A tyrosine on a strand of the single-stranded DNA-binding protein from Pectobacterium stands out in the site considered here, because two helices of an 80-residue minibinder converge on it.

The target sequence is: MSLLLQGKFLGARNREFTNNSGSYSFYELGVENLRPDGWGGQQSVQTAVRIPKKFVDAGILDKFQRLVGKNVLVPVWVDAYSGKNGATVQITLESDLIDVLPDQK

The binder starts as: GLEISEEEYEFAIDLLNASYGDPEVKKAKYKLIDLSFKKEDDGTIIFTKEGVKYFQENEDKLPIRLSNAFVILIPRIYNQ

That tyrosine, target Y81, meets binder helices 1 and 4. Helix 4 also reaches the target's charged R50 and D79 and its aromatic F17, Y24 and F26, while helix 3 runs beside target S21 to Y24. All structures and binding outcomes here are computed predictions, not measurements. Each mutant is compared with its parent, the best binder so far.

The first mutant combines A18E, S67A and N68Y. Binder A18 rests on target Y81, S67 grazes target R50, and N68 hydrogen-bonds to target R50, D79 and T92. The calculation strongly disfavors it and finds no reliable pose. A bulky tyrosine may not fit the polar network around the asparagine.

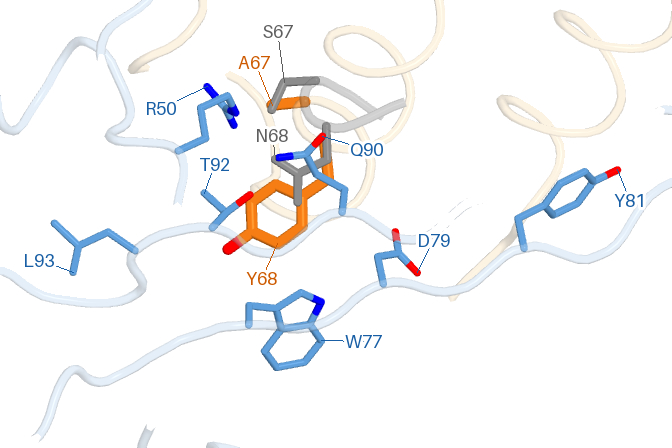
N68Y and S67A near target R50, D79 and T92, with old side chains gray, new ones orange and target residues blue. These views use one predicted model apiece and draw its polar contacts as dashes; a bond that most other predictions lack is treated as absent in the text.

G1Q, L2A and D60E alter the binder's N-terminus, which meets target S21, and a helix 3 residue with no steady partner. Together they are expected to reduce affinity. The complex becomes uncertain, and the contacts offer no clear cause.

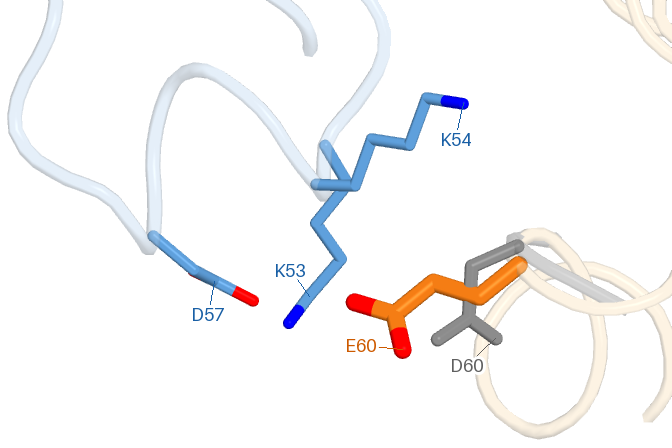
D60E beside target K53, K54 and D57.

G1L, L15R and V52A replace residues lying against target S21, Y81 and Y24, respectively. This mutant is disfavored and cannot be placed with confidence. Weaker nonpolar packing on the two tyrosines is a plausible reason.

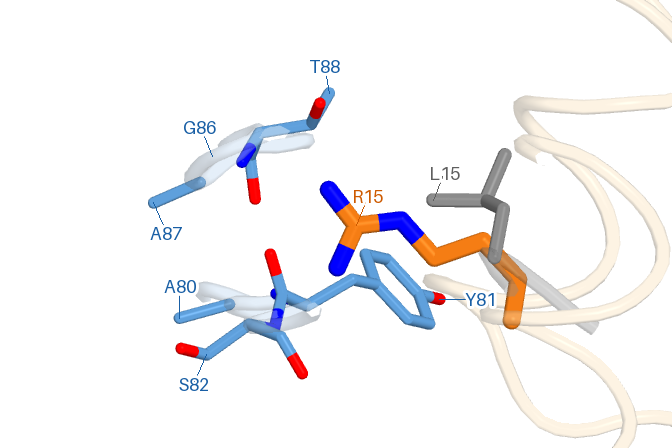
L15R near target Y81 and S82, overlaid on the parent's pose.

R65L, N68Y and A69V all fall in helix 4, where R65 forms a salt bridge with target D79, N68 holds its polar network and A69 sits against target Y81. A large reduction in affinity is expected, with no dependable pose. The recurrence of N68Y casts suspicion on it without isolating it.

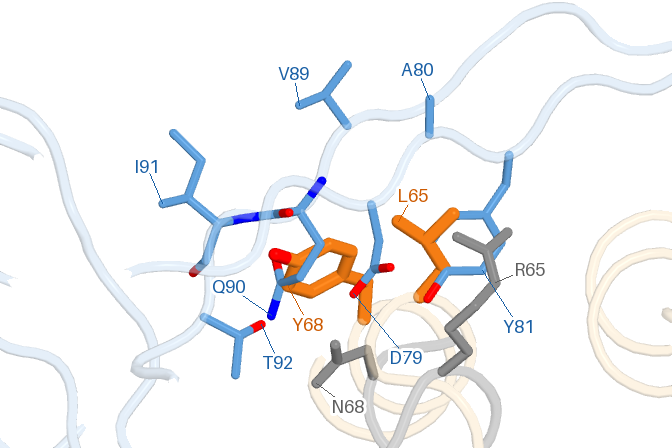
N68Y and R65L near target D79, Y81 and T92, overlaid on the parent's pose.

A18Y and R65I change two neighbors of target Y81, of which the arginine also bonds to target D79 and the A80 backbone. The pair is strongly disfavored. No convincing complex emerges, perhaps because an added ring and a branched side chain crowd the target strand.

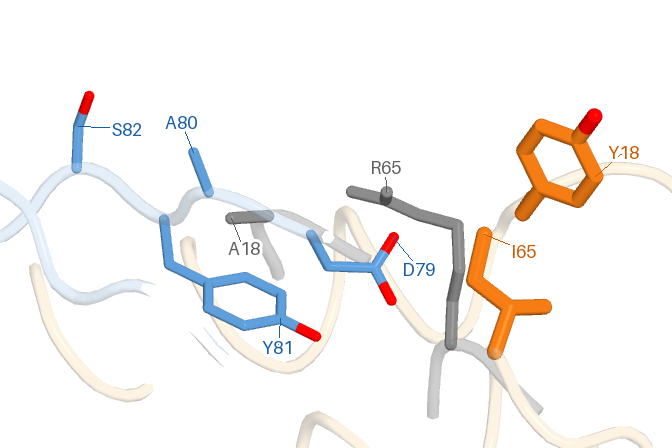
R65I and A18Y along target D79 to S82.

V52L lengthens a helix 3 side chain on target Y24, and I64Y replaces a helix 4 residue that only skims target P52 and W77. These changes are expected to enhance affinity, and both carry forward. Binder L52 touches target G22 as well as Y24, and binder Y64 hydrogen-bonds to target D79 and T92. The added reach apparently outweighs the loss of the salt bridge from binder E59 to target R50 and of the bond from binder N68 to target D79.

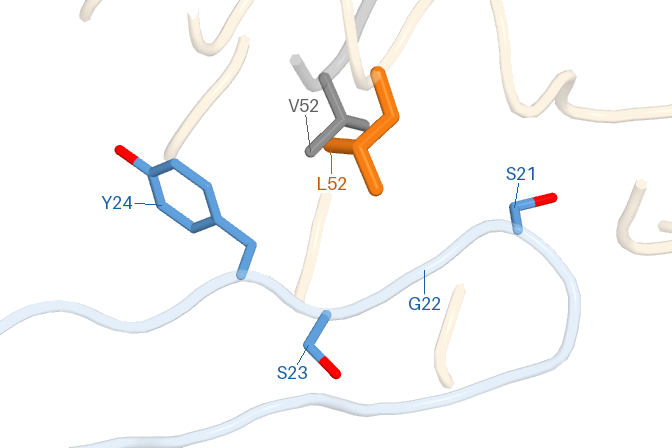
V52L beside target G22 and Y24.

On this parent, G1T and F47R alter residues at target S21, while I72V shortens a helix 4 side chain lying on target Y81, T88 and Q90. Predicted affinity falls steeply, and the pose is unresolved. Packing may suffer at either patch.

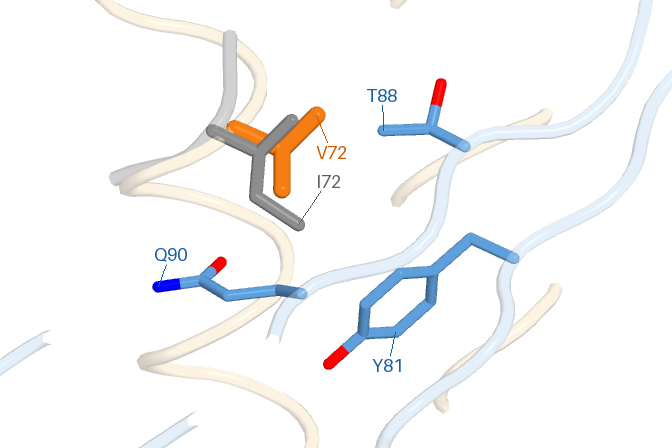
I72V against target Y81, T88 and Q90.

L15V and L52D replace two leucines, the first on target Y81 and the second on target G22 and Y24. The calculation disfavors the result. Binder V15 still reaches its tyrosine, but D52 has no steady contact, suggesting that a short, charged side chain prefers water to this surface.

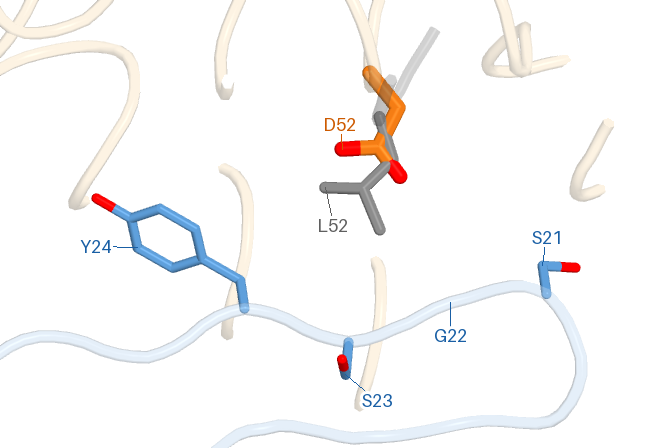
L52D beside target G22 and Y24.

D14N neutralizes a helix 1 residue that touches target G83 and bonds to the K84 backbone, while L52V restores the original valine near target G22 and Y24. Affinity is expected to drop sharply, and no reliable pose remains. This fits a preference for leucine at binder position 52, although D14N may contribute.

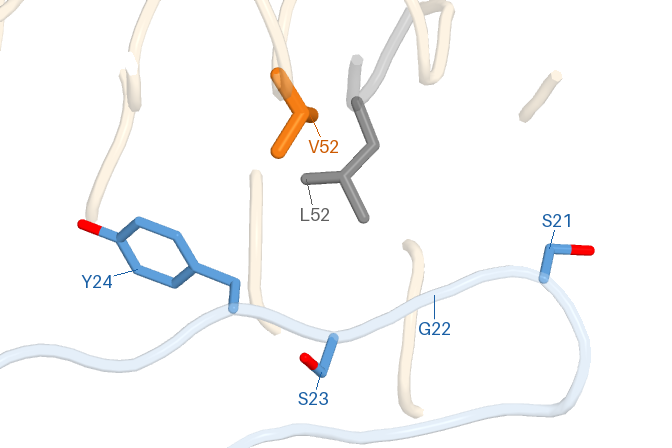
L52V beside target S21 to Y24.

A18Q, P75E and Y78H come next. Binder A18 lies on target Y81, while P75 and Y78, late in helix 4, lie on target F17, with Y78 extending to target T18 and N19. The calculation strongly favors this mutant, which becomes the parent. Binder Q18 keeps the ring contact and adds hydrogen bonds to the backbone and side chain of target S82, while E75 and H78 stay on target F17. Binder E59 also regains its salt bridge. The new bonds plausibly help, as may removing a proline from a helix, but the effects cannot be separated.

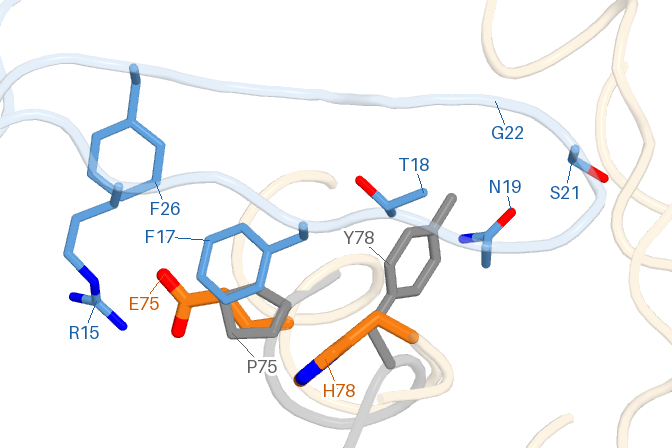
Y78H and P75E near target R15, F17 and N19.

L15F and K49E alter contacts with target Y81 and S21, and E59Q neutralizes a glutamate that bonds to target Y24 and pairs with R50. The combination is expected to reduce affinity greatly. Binder F15 and E49 keep their partners, and Q59 retains the hydrogen bond without the salt bridge. Charge may matter here, though an earlier mutant was favored despite losing that bridge.

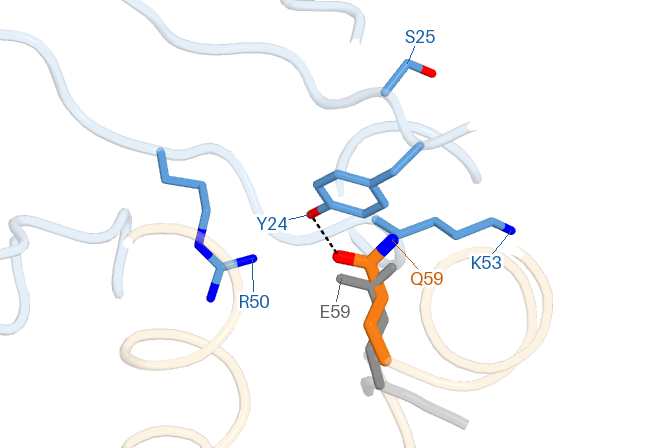
E59Q among target Y24, R50 and K53.

Q18S shortens the glutamine on target Y81 and S82, and T48K replaces a loop residue that brushes target S21. This mutant is heavily disfavored. Binder S18 scarcely reaches the tyrosine and loses the hydrogen bonds, while K48 finds no stable partner. Serine is probably too short to span the gap.

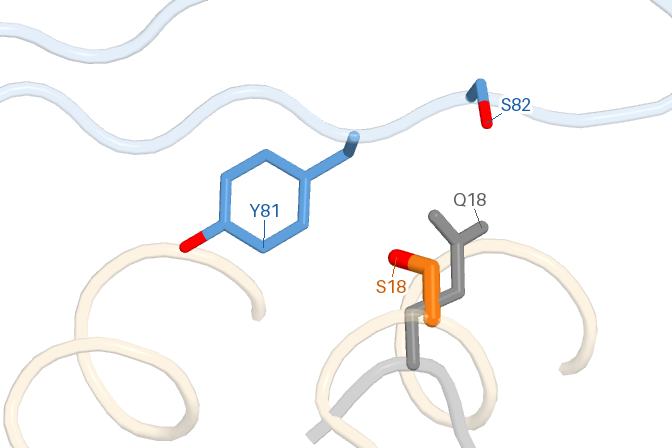
Q18S beside target Y81 and S82.

G1Y and T48S change residues at the fringe of target S21, and E59L replaces the partner of target Y24 and R50. Much lower affinity is predicted. The first two positions remain marginal, while binder L59 only grazes the glutamate's partners, which points to lost polar bonding as a likely cause.

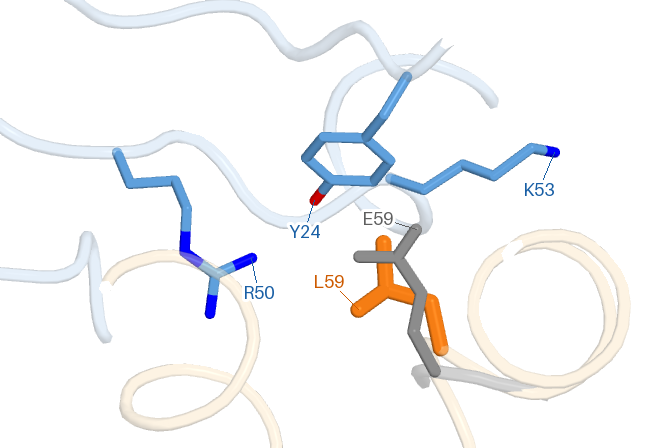
E59L among target Y24, R50 and K53.

L15Q, E59P and R65K involve residues engaged with target Y81, Y24 and D79, respectively. They are strongly disfavored by the calculation, which yields no trustworthy complex. Proline lacks a backbone hydrogen-bond donor and may distort helix 3.

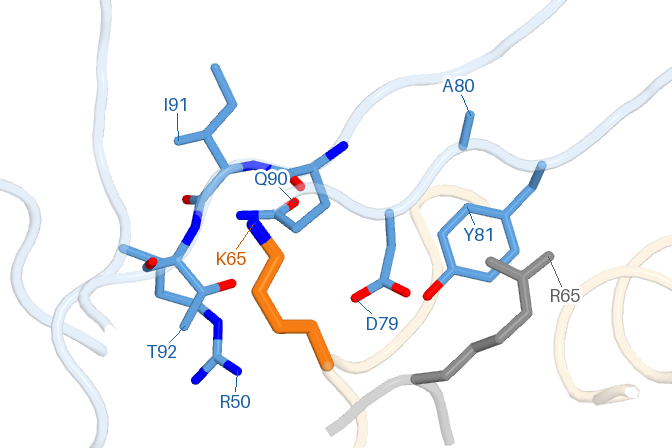
R65K near target D79, A80 and Y81, overlaid on the parent's pose.

K49L and E75D replace side chains resting on target S21 and F17. They are expected to reduce affinity. Both contacts persist, and binder D75 even gains a salt bridge to target R15. However, binder L2 and F47 lose their backbone hydrogen bonds to target S21, which may cost more than an exposed ion pair returns.

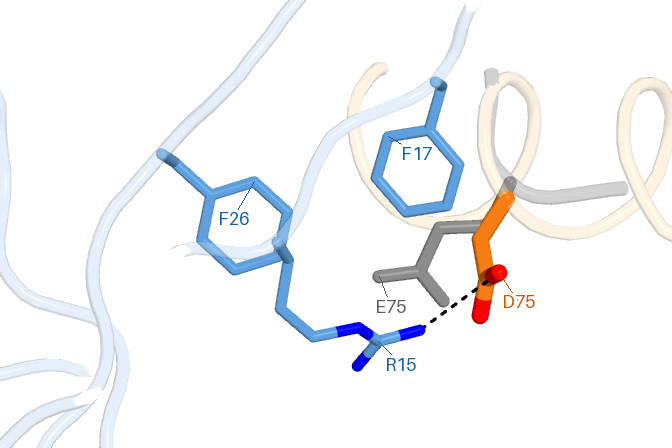
E75D near target R15, F17 and F26.

Q18S is now joined by V71I and I72L. Binder Q18 bonds to target S82, V71 nestles among target Y24, F26 and R50, and I72 covers target Y81 and T88. The calculation disfavors this set. Both helix 4 positions keep their packing, so the likelier costs are the hydrogen bonds missing at binder S18 and contacts lost by binder E59 and D60.

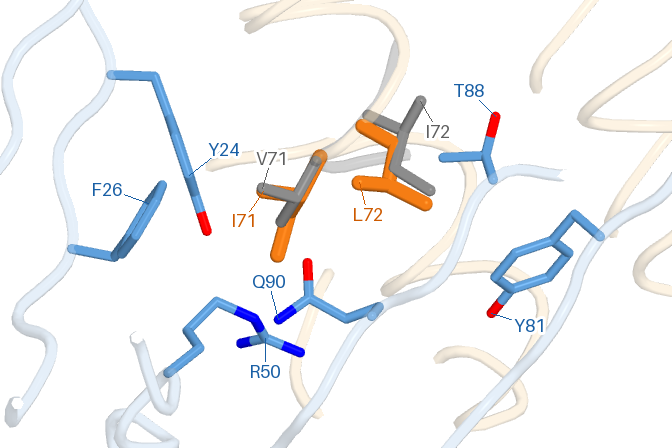
V71I and I72L against target Y24, F26, Y81 and T88.

D60Q, Y64W and R65N change residues that now touch target K53 and K54, P52 and W77, and D79 to Y81, respectively. Reduced affinity is expected. Binder Q60 replaces a like-charge approach to target D57 with a hydrogen bond, and W64 additionally reaches target E94, but N65 keeps only its backbone bond to target Y81. The lost side-chain contacts at position 65 may outweigh those gains.

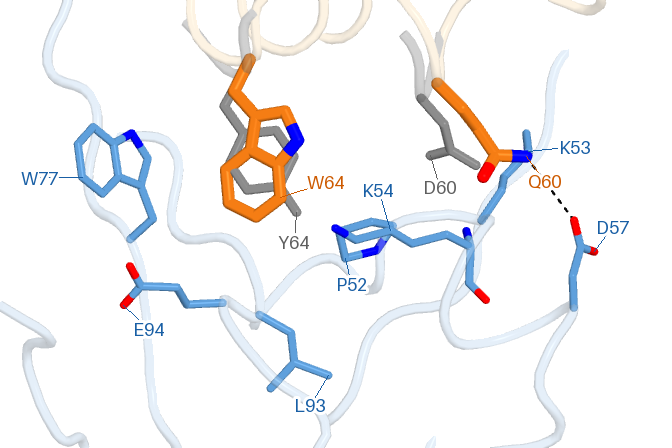
Y64W and D60Q near target P52, D57, W77 and E94.

R65F, S67Q and V71I lie along helix 4. Binder R65 rests on target D79 and Y81 and pairs with the aspartate, S67 hardly reaches target R50, and V71 contacts target Y24, F26 and R50. The calculation favors this mutant, and all three changes are kept. Binder F65 preserves the packing without the salt bridge, Q67 hydrogen-bonds to target R50, and I71 keeps the valine's partners. Position 65 may therefore need a broad, flat group more than a charge, and Q67 may offset the loss of the salt bridge from binder E59.

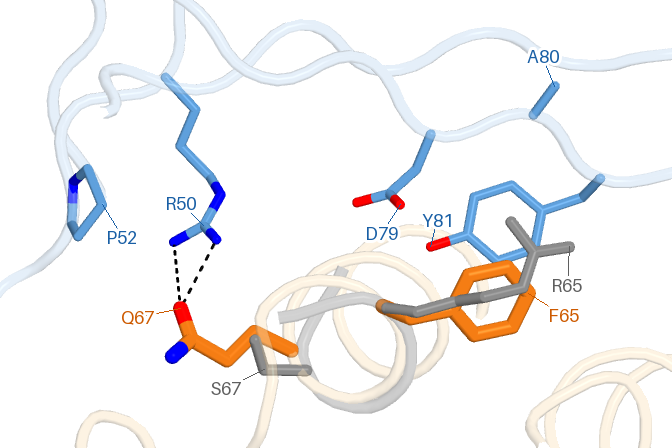
R65F and S67Q near target R50, D79 and Y81.

This last mutant is the best design overall, with a confidently modelled interface and predicted affinity far above that of the start. It carries A18Q, V52L, I64Y, R65F, S67Q, V71I, P75E and Y78H.

Its sequence is: GLEISEEEYEFAIDLLNQSYGDPEVKKAKYKLIDLSFKKEDDGTIIFTKEGLKYFQENEDKLPYFLQNAFIILIERIHNQ

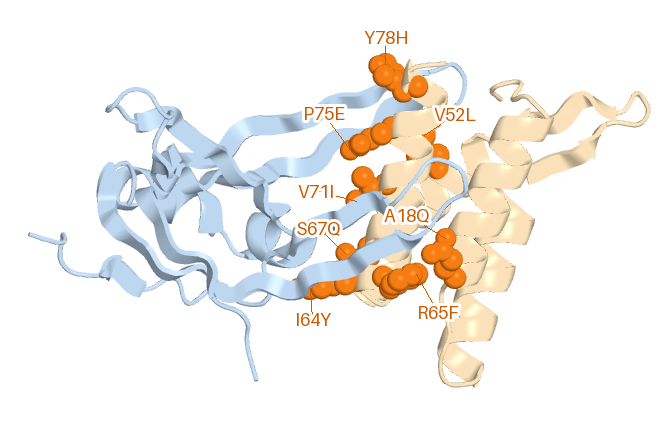
The final complex, with the target pale blue, the binder pale orange and side chains that differ from the start as orange spheres.

The predictions favor a binder that surrounds target Y81 with nonpolar side chains, here L15, F65, A69 and I72, and places a glutamine at position 18, long enough to bond to target S82. Binder F55, I71 and I74 supply hydrophobic cover for the target's F17, Y24 and F26 patch, with E75 and H78 at its edge. Between these regions the favored chemistry is polar: binder N68 bonds to target R50, D79 and T92, supported by Q67 and by Y64, which offers both a ring and a hydroxyl. On helix 3, the preference is for leucine at 52, against target S21 and G22, and glutamate at 59, bonded to target Y24.

The calculations weigh against tyrosine at binder position 68, serine at 18, small or charged residues at 52, replacement of E59, and side chains at 65 that give up its packing. They also suggest that a new salt bridge is no assurance of improvement when existing hydrogen bonds are lost. Because every mutant carries several changes, each of these preferences remains an inference from combinations.